Target, a DUF3768 domain-containing protein from Sphingomonadales: MTAGTLSRSERIGRLNDRARQAMGLACVAVATEGFRGLPEADQSRVRELVETYDAFTPDNDPYGERDFGTIYRDEDGRWTTSYPAQGKPTEKVFWKIDAYDRALQFGSEDPANPAVTRRVLTIMLASEY

Starting antibody Fv, numbered sequentially along each chain: VH: QVQLQESGPGLVAPSQSLSITCTVSGFSLSVNAVNWVRQPPGKGLEWLGMIWLLPARRYNSALKSRLSISKDNSKSQVFLKMNSLHTDDTARYYCAREDFKELDYWGQGTTVTVSS VL: DIVLTQSPASLSASVGETVTITCRASGNTEKYVAWYQQKQGKSPQLLVYYASYLADGVPSRFSGSGSGTQYSLKINSLQPDDFGSYYCQHHDSSSRTFGGGTKLEIK

Backbone model:
């Protein structure tokens, strides 16, 4: 399995997986003020769900880059990667990965090339926006 | 009903600045990115830039020194500003919602004419 | 930046015919190509993304194909509502680029 045999979307997706799974080591990890306002136990649980996130489908990730997802809090205060089957979520958290140039000034010229790319993972409350 | 509507000045003199507002409904600017695209009369589409969640802004590299894109989530509005206008900037200007990296809903566009 | 060259620039065809429009990229776009339809006086609409997937509501008589630098949009059994302009488009994390367009006119 070399870079020459993988699609571009899968090459990018694997780099995004590494950034997500090794937060702070393989990316710059950022949490917004709203997210940092959650109880520490909630923040820790959401970070775990981001690190293990796999709720991608062709409908919500049609290019297969695995660079965005939503995490929900249900009415019992449990955090999940699925929209609650019963009731409405009491909170939503977005996480996303953006591919920047090495200086963090502009978008990366080639997100499939780590030598010219710096990844930033941002965790934020949906309600902040 | 996802809707986008552009509102602009119509006629603008060369060397002045253009400001266009895109008002959206049926989706949240905290969920979807918005892109700007223009189309000169009788010509094709030209992407101008986009804005999304923090701090993602992207601009057409040939125009970036003259462009800025901003938004106000509470008003459901996205703003396009272009400085130092030329007659070649005469075009219909569109805003469009980006969903999963493609432009699935477009406004009707607003025509801007740059003329003395 | 990637440059997209569409051909033909215009074409005339009759209802019921099958047509193919092509899009050539200046570099390998690895299927990051979409197709948009613009009817006269209207806004563009997404038809195809990731080279070959149909957007919601698009009839199956439309199909996209291609890889590398060469991409095609095929329209089987043209209907009156299919006449207009077609644009290929490429995107990456930094930009979007449209082809020059193909005008499809009724013969």
């Amino acid at each position: 399995m070399t870079a020459g045999t993988l699609s571009r979307s899968e090459r990018i997706g694997r780099l995004n997986d590494r950034a997500r799974q090794a937060m702070g080591l393989a990316c710059v990890a950022v949490a917004t003020e709203g997210f940092r306002g959650l109880p520490e136990a909630d923040q820790s649980r959401v970070r775990e769900l981001v690190e293990t996130y796999d709720a991608f489908t062709p409908d919500n990730d049609p290019y297969g880059e695995r660079d965005f997802g939503t995490i929900y809090r249900d009415e019992d205060g449990r955090w999940t990667t699925s929209y609650p089957a019963q009731g409405k979520p009491t909170e939503k958290v977005f996480w996303k990965i953006d591919a920047y140039d090495r200086a963090l000034q502009f978008g990366s010229e080639d997100p499939a090339n780590p030598a010219v790319t710096r990844r930033v993972l941002t965790i934020m409350l949906a309600s902040e926006y | 009903q996802v809707q986008l509507q552009e509102s602009g000045p119509g006629l603008v003199a060369p060397s002045q600045s253009l400001s266009i507002t895109c008002t959206v409904s049926g989706f949240s600017l905290s969920v979807n990115a918005v892109n700007w695209v223009r189309q000169p009369p009788g010509k094709g589409l030209e992407w101008l830039g986009m804005i999304w969640l923090l701090p993602a802004r992207r601009y057409n590299s040939a125009l970036k020194s003259r462009l800025s894109i901003s938004k106000d989530n509470s008003k459901s509005q996205v703003f396009l500003k272009m400085n130092s206008l030329h007659t070649d900037d005469t075009a219909r200007y569109y805003c469009a919602r980006e969903d999963f990296k493609e432009l699935d809903y477009w406004g009707q566009g607003t025509t801007v004419t740059v003329s003395s | 930046d990637i440059v997209l060259t569409q051909s033909p620039a215009s074409l005339s065809a009759s209802v019921g015919e099958t047509v193919t429009i092509t899009c050539r990229a200046s570099g390998n776009t690895e299927k990051y190509v979409a197709w948009y339809q613009q009817k006269q006086g209207k806004s563009p609409q997404l038809l195809v993304y990731y080279a070959s997937y149909l957007a919601d509501g698009v009839p199956s008589r439309f199909s996209g194909s291609g890889s590398g630098t060469q991409y095609s949009l095929k329209i089987n059994s043209l209907q009156p509502d299919d006449f207009g302009s077609y644009y290929c488009q490429h995107h990456d994390s930094s930009s979007r680029t449209f082809g020059g367009g193909t005008k499809l006119e009724i013969k």

All structures and binding effects here are computed predictions rather than measurements.

## Variant 1

Q: Is heavy-chain L54->E with R58->F worth synthesizing for tighter binding?

A: No, predicted binding is worse. These CDR-H2 mutations add an acid and replace a base with an aromatic ring. Neither the starting design nor the variant is placed reliably on the target, so contacts cannot explain the loss.

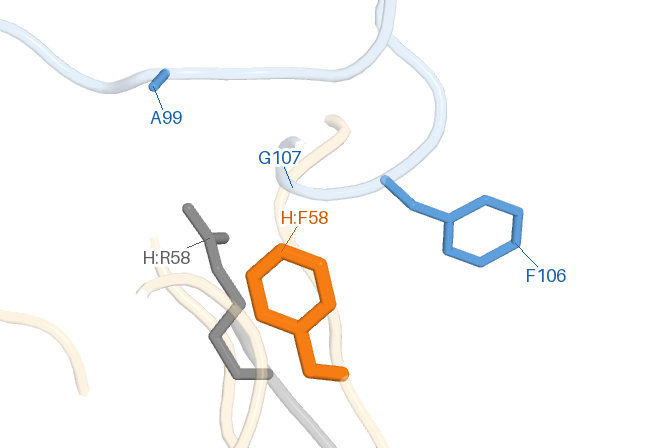
Heavy-chain R58->F (old side chain gray, new orange) with target A99, F106 and G107 (blue). Each close-up shows one of several predicted models, with close polar atoms joined by dashes; the discussion ignores those that don't recur across predictions.

## Variant 2

Q: Do light-chain Y50->E and S94->N strengthen the hold on the target?

A: No, modelled binding weakens. CDR-L2 trades a ring for an acid and CDR-L3 a hydroxyl for an amide. The pose remains uncertain, leaving the cause unclear.

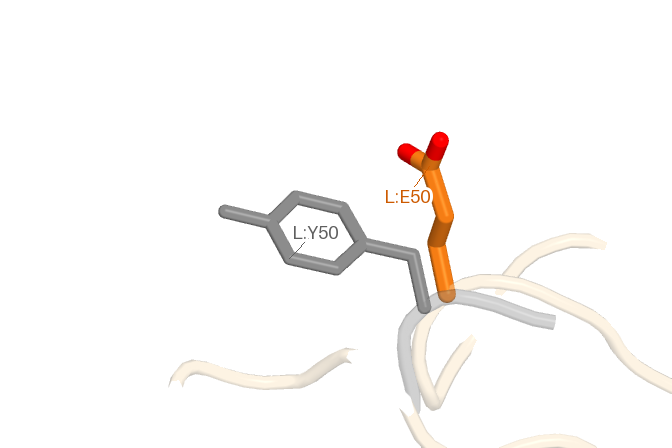
Light-chain Y50->E, with the old binder laid onto the new pose and no target residue near enough to draw.

## Variant 3

Q: Is there any binding benefit from light-chain H91->R?

A: None, it is a predicted liability. A long, positive side chain enters CDR-L3, but there is no dependable pose to interpret.

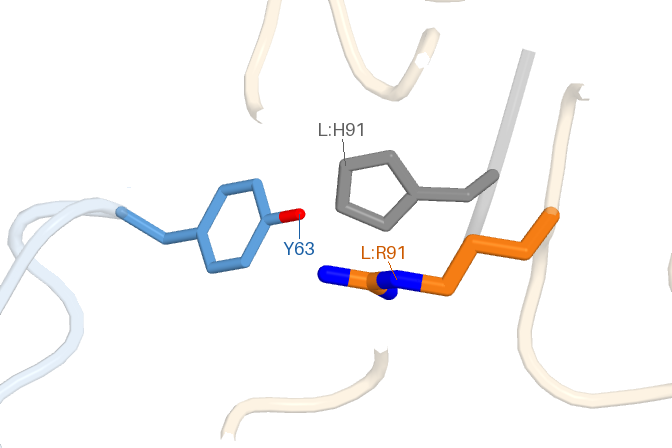
Light-chain H91->R beside target Y63.

## Variant 4

Q: Should light-chain Y53->R be avoided?

A: No, it boosts predicted binding, and this variant becomes the current lead. The complex now has a credible pose, in which this CDR-L2 arginine lies against target P62 and hydrogen-bonds to its backbone. Arginine's reach and hydrogen-bond donors may help anchor that target loop.

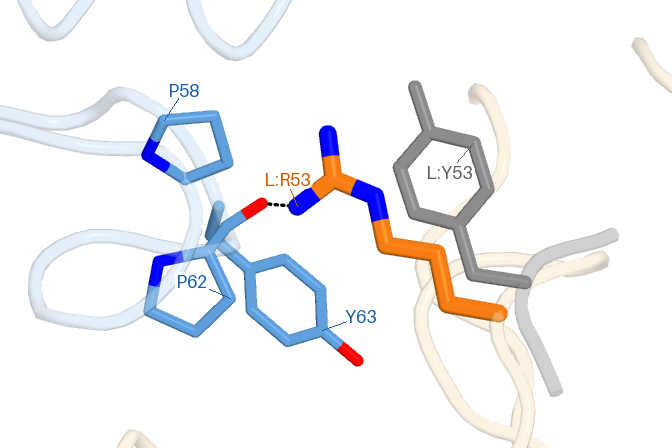
Light-chain Y53->R with target P58, P62 and Y63.

## Variant 5

Q: Is light-chain Y32->I worth making for tighter binding?

A: No, it is expected to bind far worse. The CDR-L1 tyrosine touches target R8, S9, Y63 and E65, hydrogen-bonding to E65. With isoleucine the pose becomes uncertain, plausibly because both ring and hydroxyl are gone.

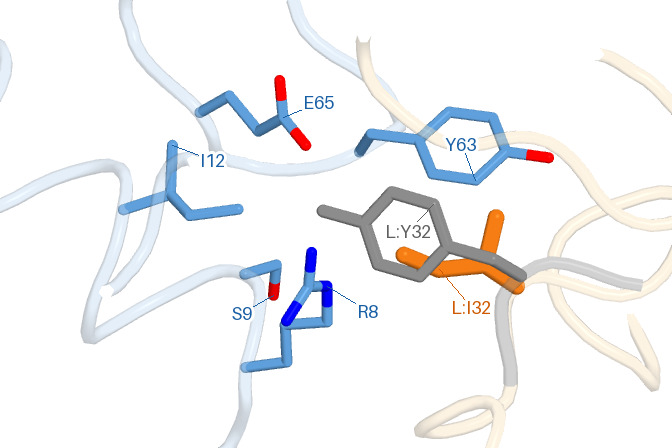
Light-chain Y32->I laid onto the earlier pose, with target R8, S9, I12, Y63 and E65.

## Variant 6

Q: Does light-chain S93->T strengthen the antibody's grip?

A: No, predicted binding stays roughly level, and the current lead keeps serine. In CDR-L3, threonine retains the contact with target P111 but loses a hydrogen bond to the target S108 backbone, suggesting that bond contributes little.

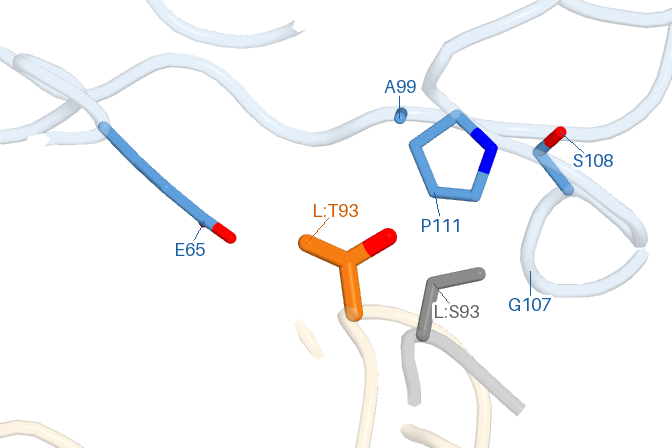
Light-chain S93->T with target G107, S108 and P111.

## Variant 7

Q: Does heavy-chain K101->P bring any binding benefit?

A: None, it is a severe predicted liability. The CDR-H3 lysine rests against target Y63 and E65 and forms salt bridges with E65 and D67. Proline removes the charge and constrains the backbone, either of which could explain why no reliable pose remains.

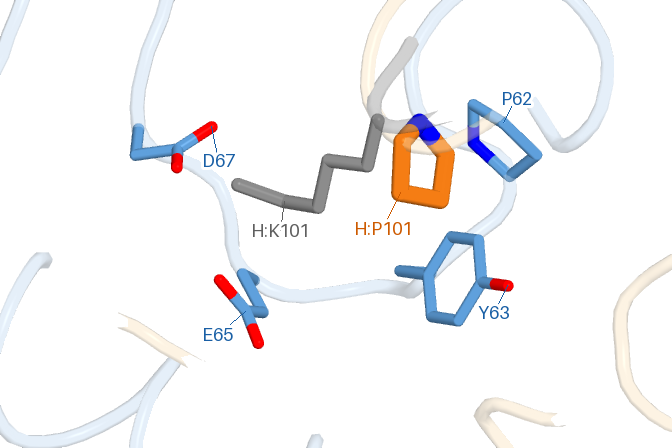
Heavy-chain K101->P laid onto the earlier pose, with target P62, Y63, E65 and D67.

## Variant 8

Q: Should light-chain E30->Q with Y32->W be avoided?

A: Yes, computed binding drops sharply. In CDR-L1, E30 contacts target R8, hydrogen-bonds to its backbone and forms a salt bridge with target R11. Glutamine lacks the charge, while the bulkier tryptophan lacks tyrosine's hydroxyl for target E65. The pose becomes doubtful, and either mutation could be responsible.

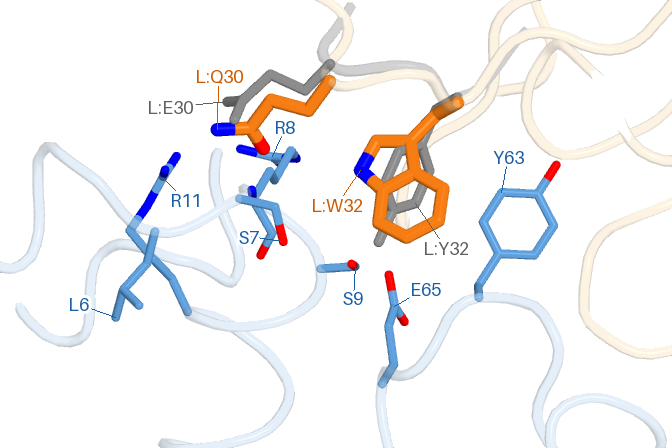
Light-chain E30->Q and Y32->W laid onto the earlier pose, with target R8, R11, Y63 and E65.

## Variant 9

Q: Is heavy-chain F100->P with light-chain E30->R worth synthesizing?

A: No, predicted binding is far worse. In the current lead, heavy-chain F100 in CDR-H3 lies against target N60 and P62, whereas the variant cannot be placed reliably. Proline removes that ring, and arginine may repel target R8 and R11, but their effects cannot be separated.

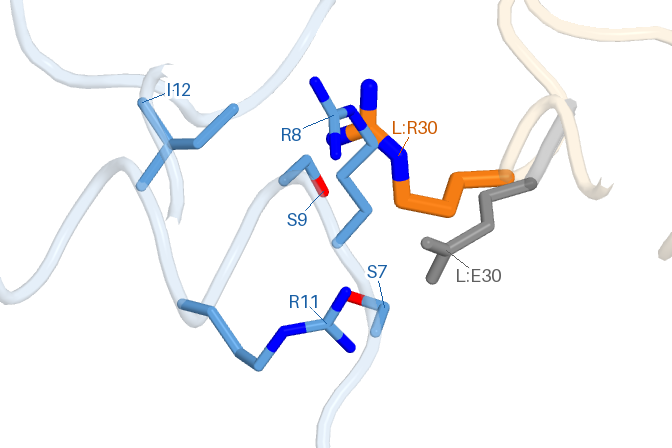
Light-chain E30->R laid onto the earlier pose, with target R8, S9 and R11.

## Variant 10

Q: Do heavy-chain V31->T and W52->L strengthen the hold on the target?

A: Yes, modelled binding strengthens greatly, and both join the current lead. In CDR-H1, valine has no consistent contact, while threonine meets target M124, E128 and Y129 and hydrogen-bonds to the E128 backbone. In CDR-H2, tryptophan touches target K96, while leucine touches target Y100. Heavy-chain F27 also gains contact with target Y129.

Threonine supplies a hydroxyl at about valine's size, and the smaller leucine may let the heavy chain settle differently. Neither mutation is tested alone.

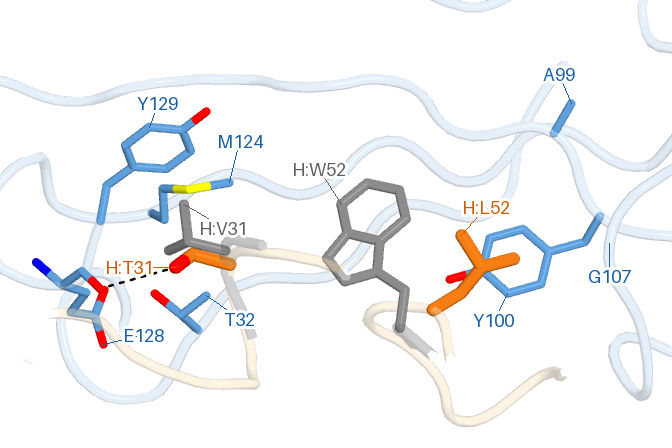
Heavy-chain V31->T and W52->L, with the old binder laid onto the new pose, beside target Y100, M124, E128 and Y129.

## Variant 11

Q: Is there any benefit from heavy-chain D99->T with light-chain S93->K?

A: None, the pair lowers predicted binding. The CDR-H3 aspartate hydrogen-bonds to target Y129, which threonine only grazes. The serine, in the current lead, bonds to the target E109 backbone and touches P111, whereas lysine merely brushes target R8 and E109.

Heavy-chain F27 also loses target Y129, and heavy-chain S28 its backbone bond to target E128. A new salt bridge from light-chain D92 to target R8 apparently cannot compensate.

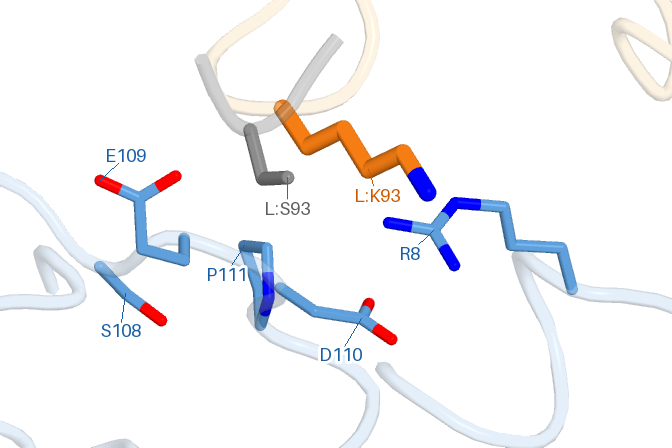
Light-chain S93->K with target R8, E109 and P111.

## Variant 12

Q: Should light-chain D92->Y be avoided?

A: No, it improves computed binding and enters the current lead. The CDR-L3 aspartate has no lasting contact, while tyrosine lies against target R8 and hydrogen-bonds to it through its own backbone. The ring probably offers arginine a broad surface to rest on. Light-chain H91 gains a hydrogen bond to target Y63, although light-chain S93 leaves target P111.

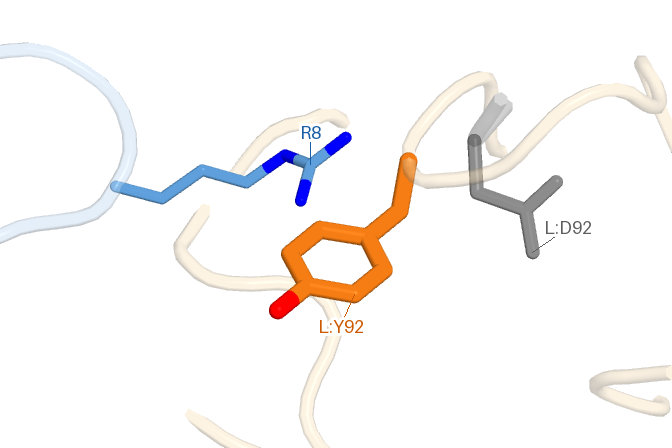
Light-chain D92->Y beside target R8.

## Variant 13

Q: Is heavy-chain K101->N worth making for tighter binding?

A: No, it is expected to bind far worse. Short, neutral asparagine cannot reproduce the salt bridges to target E65 and D67, and the pose becomes unreliable. Alongside the proline result, this points to a need for charge and reach.

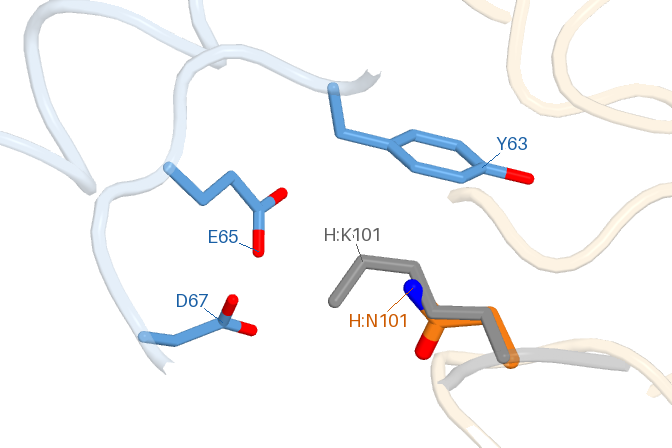
Heavy-chain K101->N laid onto the earlier pose, with target Y63, E65 and D67.

## Variant 14

Q: Does heavy-chain S28->G tighten the antibody's hold?

A: No, predicted binding weakens. Glycine keeps this CDR-H1 position's backbone hydrogen bond to target E128 but loses serine's packing against it. That loss, or a floppier loop, may be the cause.

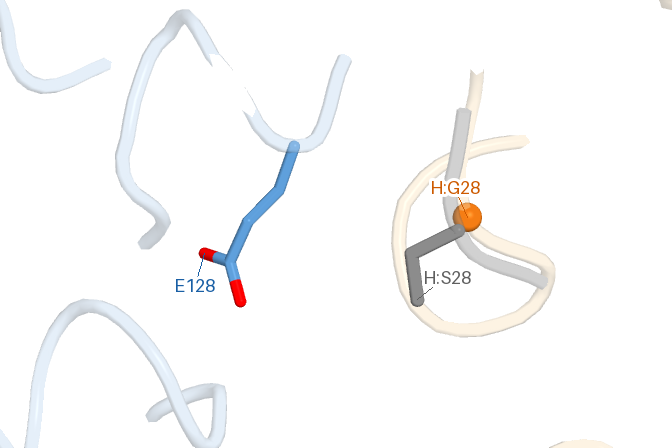
Heavy-chain S28->G beside target E128.

## Variant 15

Q: Is there any binding benefit from heavy-chain L52->F with F100->H?

A: Yes, a predicted benefit, and both are kept. Leucine touches only target Y100, while phenylalanine also reaches target D98 and G107. Histidine preserves its predecessor's contact, by now with target F68, and light-chain Y32 regains target S9. The wider coverage by heavy-chain F52 may help, but neither mutation is isolated.

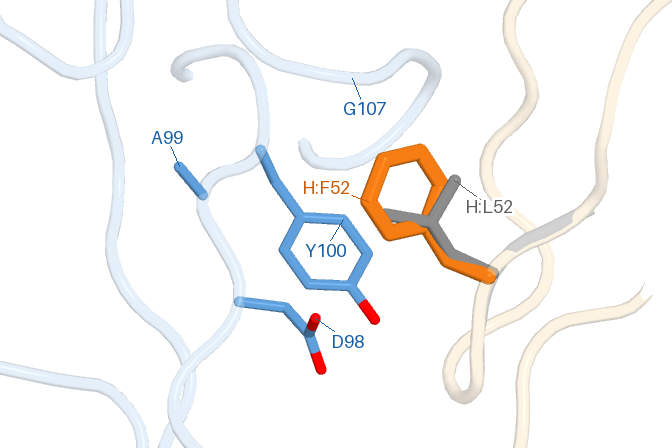
Heavy-chain L52->F with target D98, A99, Y100 and G107.

## The final design

Variant 15 is the best overall, with far better predicted binding than the start. It carries heavy-chain V31->T, W52->F and F100->H, and light-chain Y53->R and D92->Y.

Final sequence: VH: QVQLQESGPGLVAPSQSLSITCTVSGFSLSTNAVNWVRQPPGKGLEWLGMIFLLPARRYNSALKSRLSISKDNSKSQVFLKMNSLHTDDTARYYCAREDHKELDYWGQGTTVTVSS VL: DIVLTQSPASLSASVGETVTITCRASGNTEKYVAWYQQKQGKSPQLLVYYASRLADGVPSRFSGSGSGTQYSLKINSLQPDDFGSYYCQHHYSSSRTFGGGTKLEIK

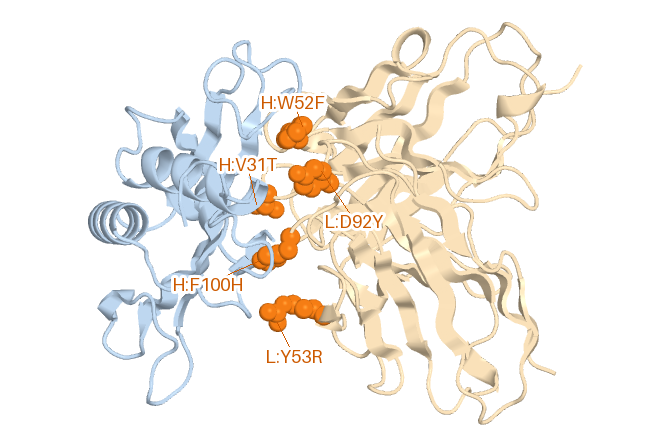
The final complex, target pale blue and binder pale orange, with side chains that differ from the start as orange spheres.

## What this target wants

The predictions favor long, positive side chains facing the target's acidic loop: heavy-chain K101 for target E65 and D67, and light-chain R53, which ends up paired with target D59. They also favor tyrosines, with light-chain Y32 against target Y63 and E65, and light-chain Y92 against target R8.

Around target E128 and Y129, they favor compact polar residues, namely heavy-chain S28, T31 and D99. Near target Y100, phenylalanine appears to suit heavy-chain position 52. The evidence for heavy-chain positions 31, 52 and 99 comes only from paired mutations.

The clearest things to avoid are removing the charge at heavy-chain K101 and replacing light-chain Y32. Glycine at heavy-chain 28 is also disfavored, as is, less certainly, losing the acid at light-chain E30 near target R8 and R11.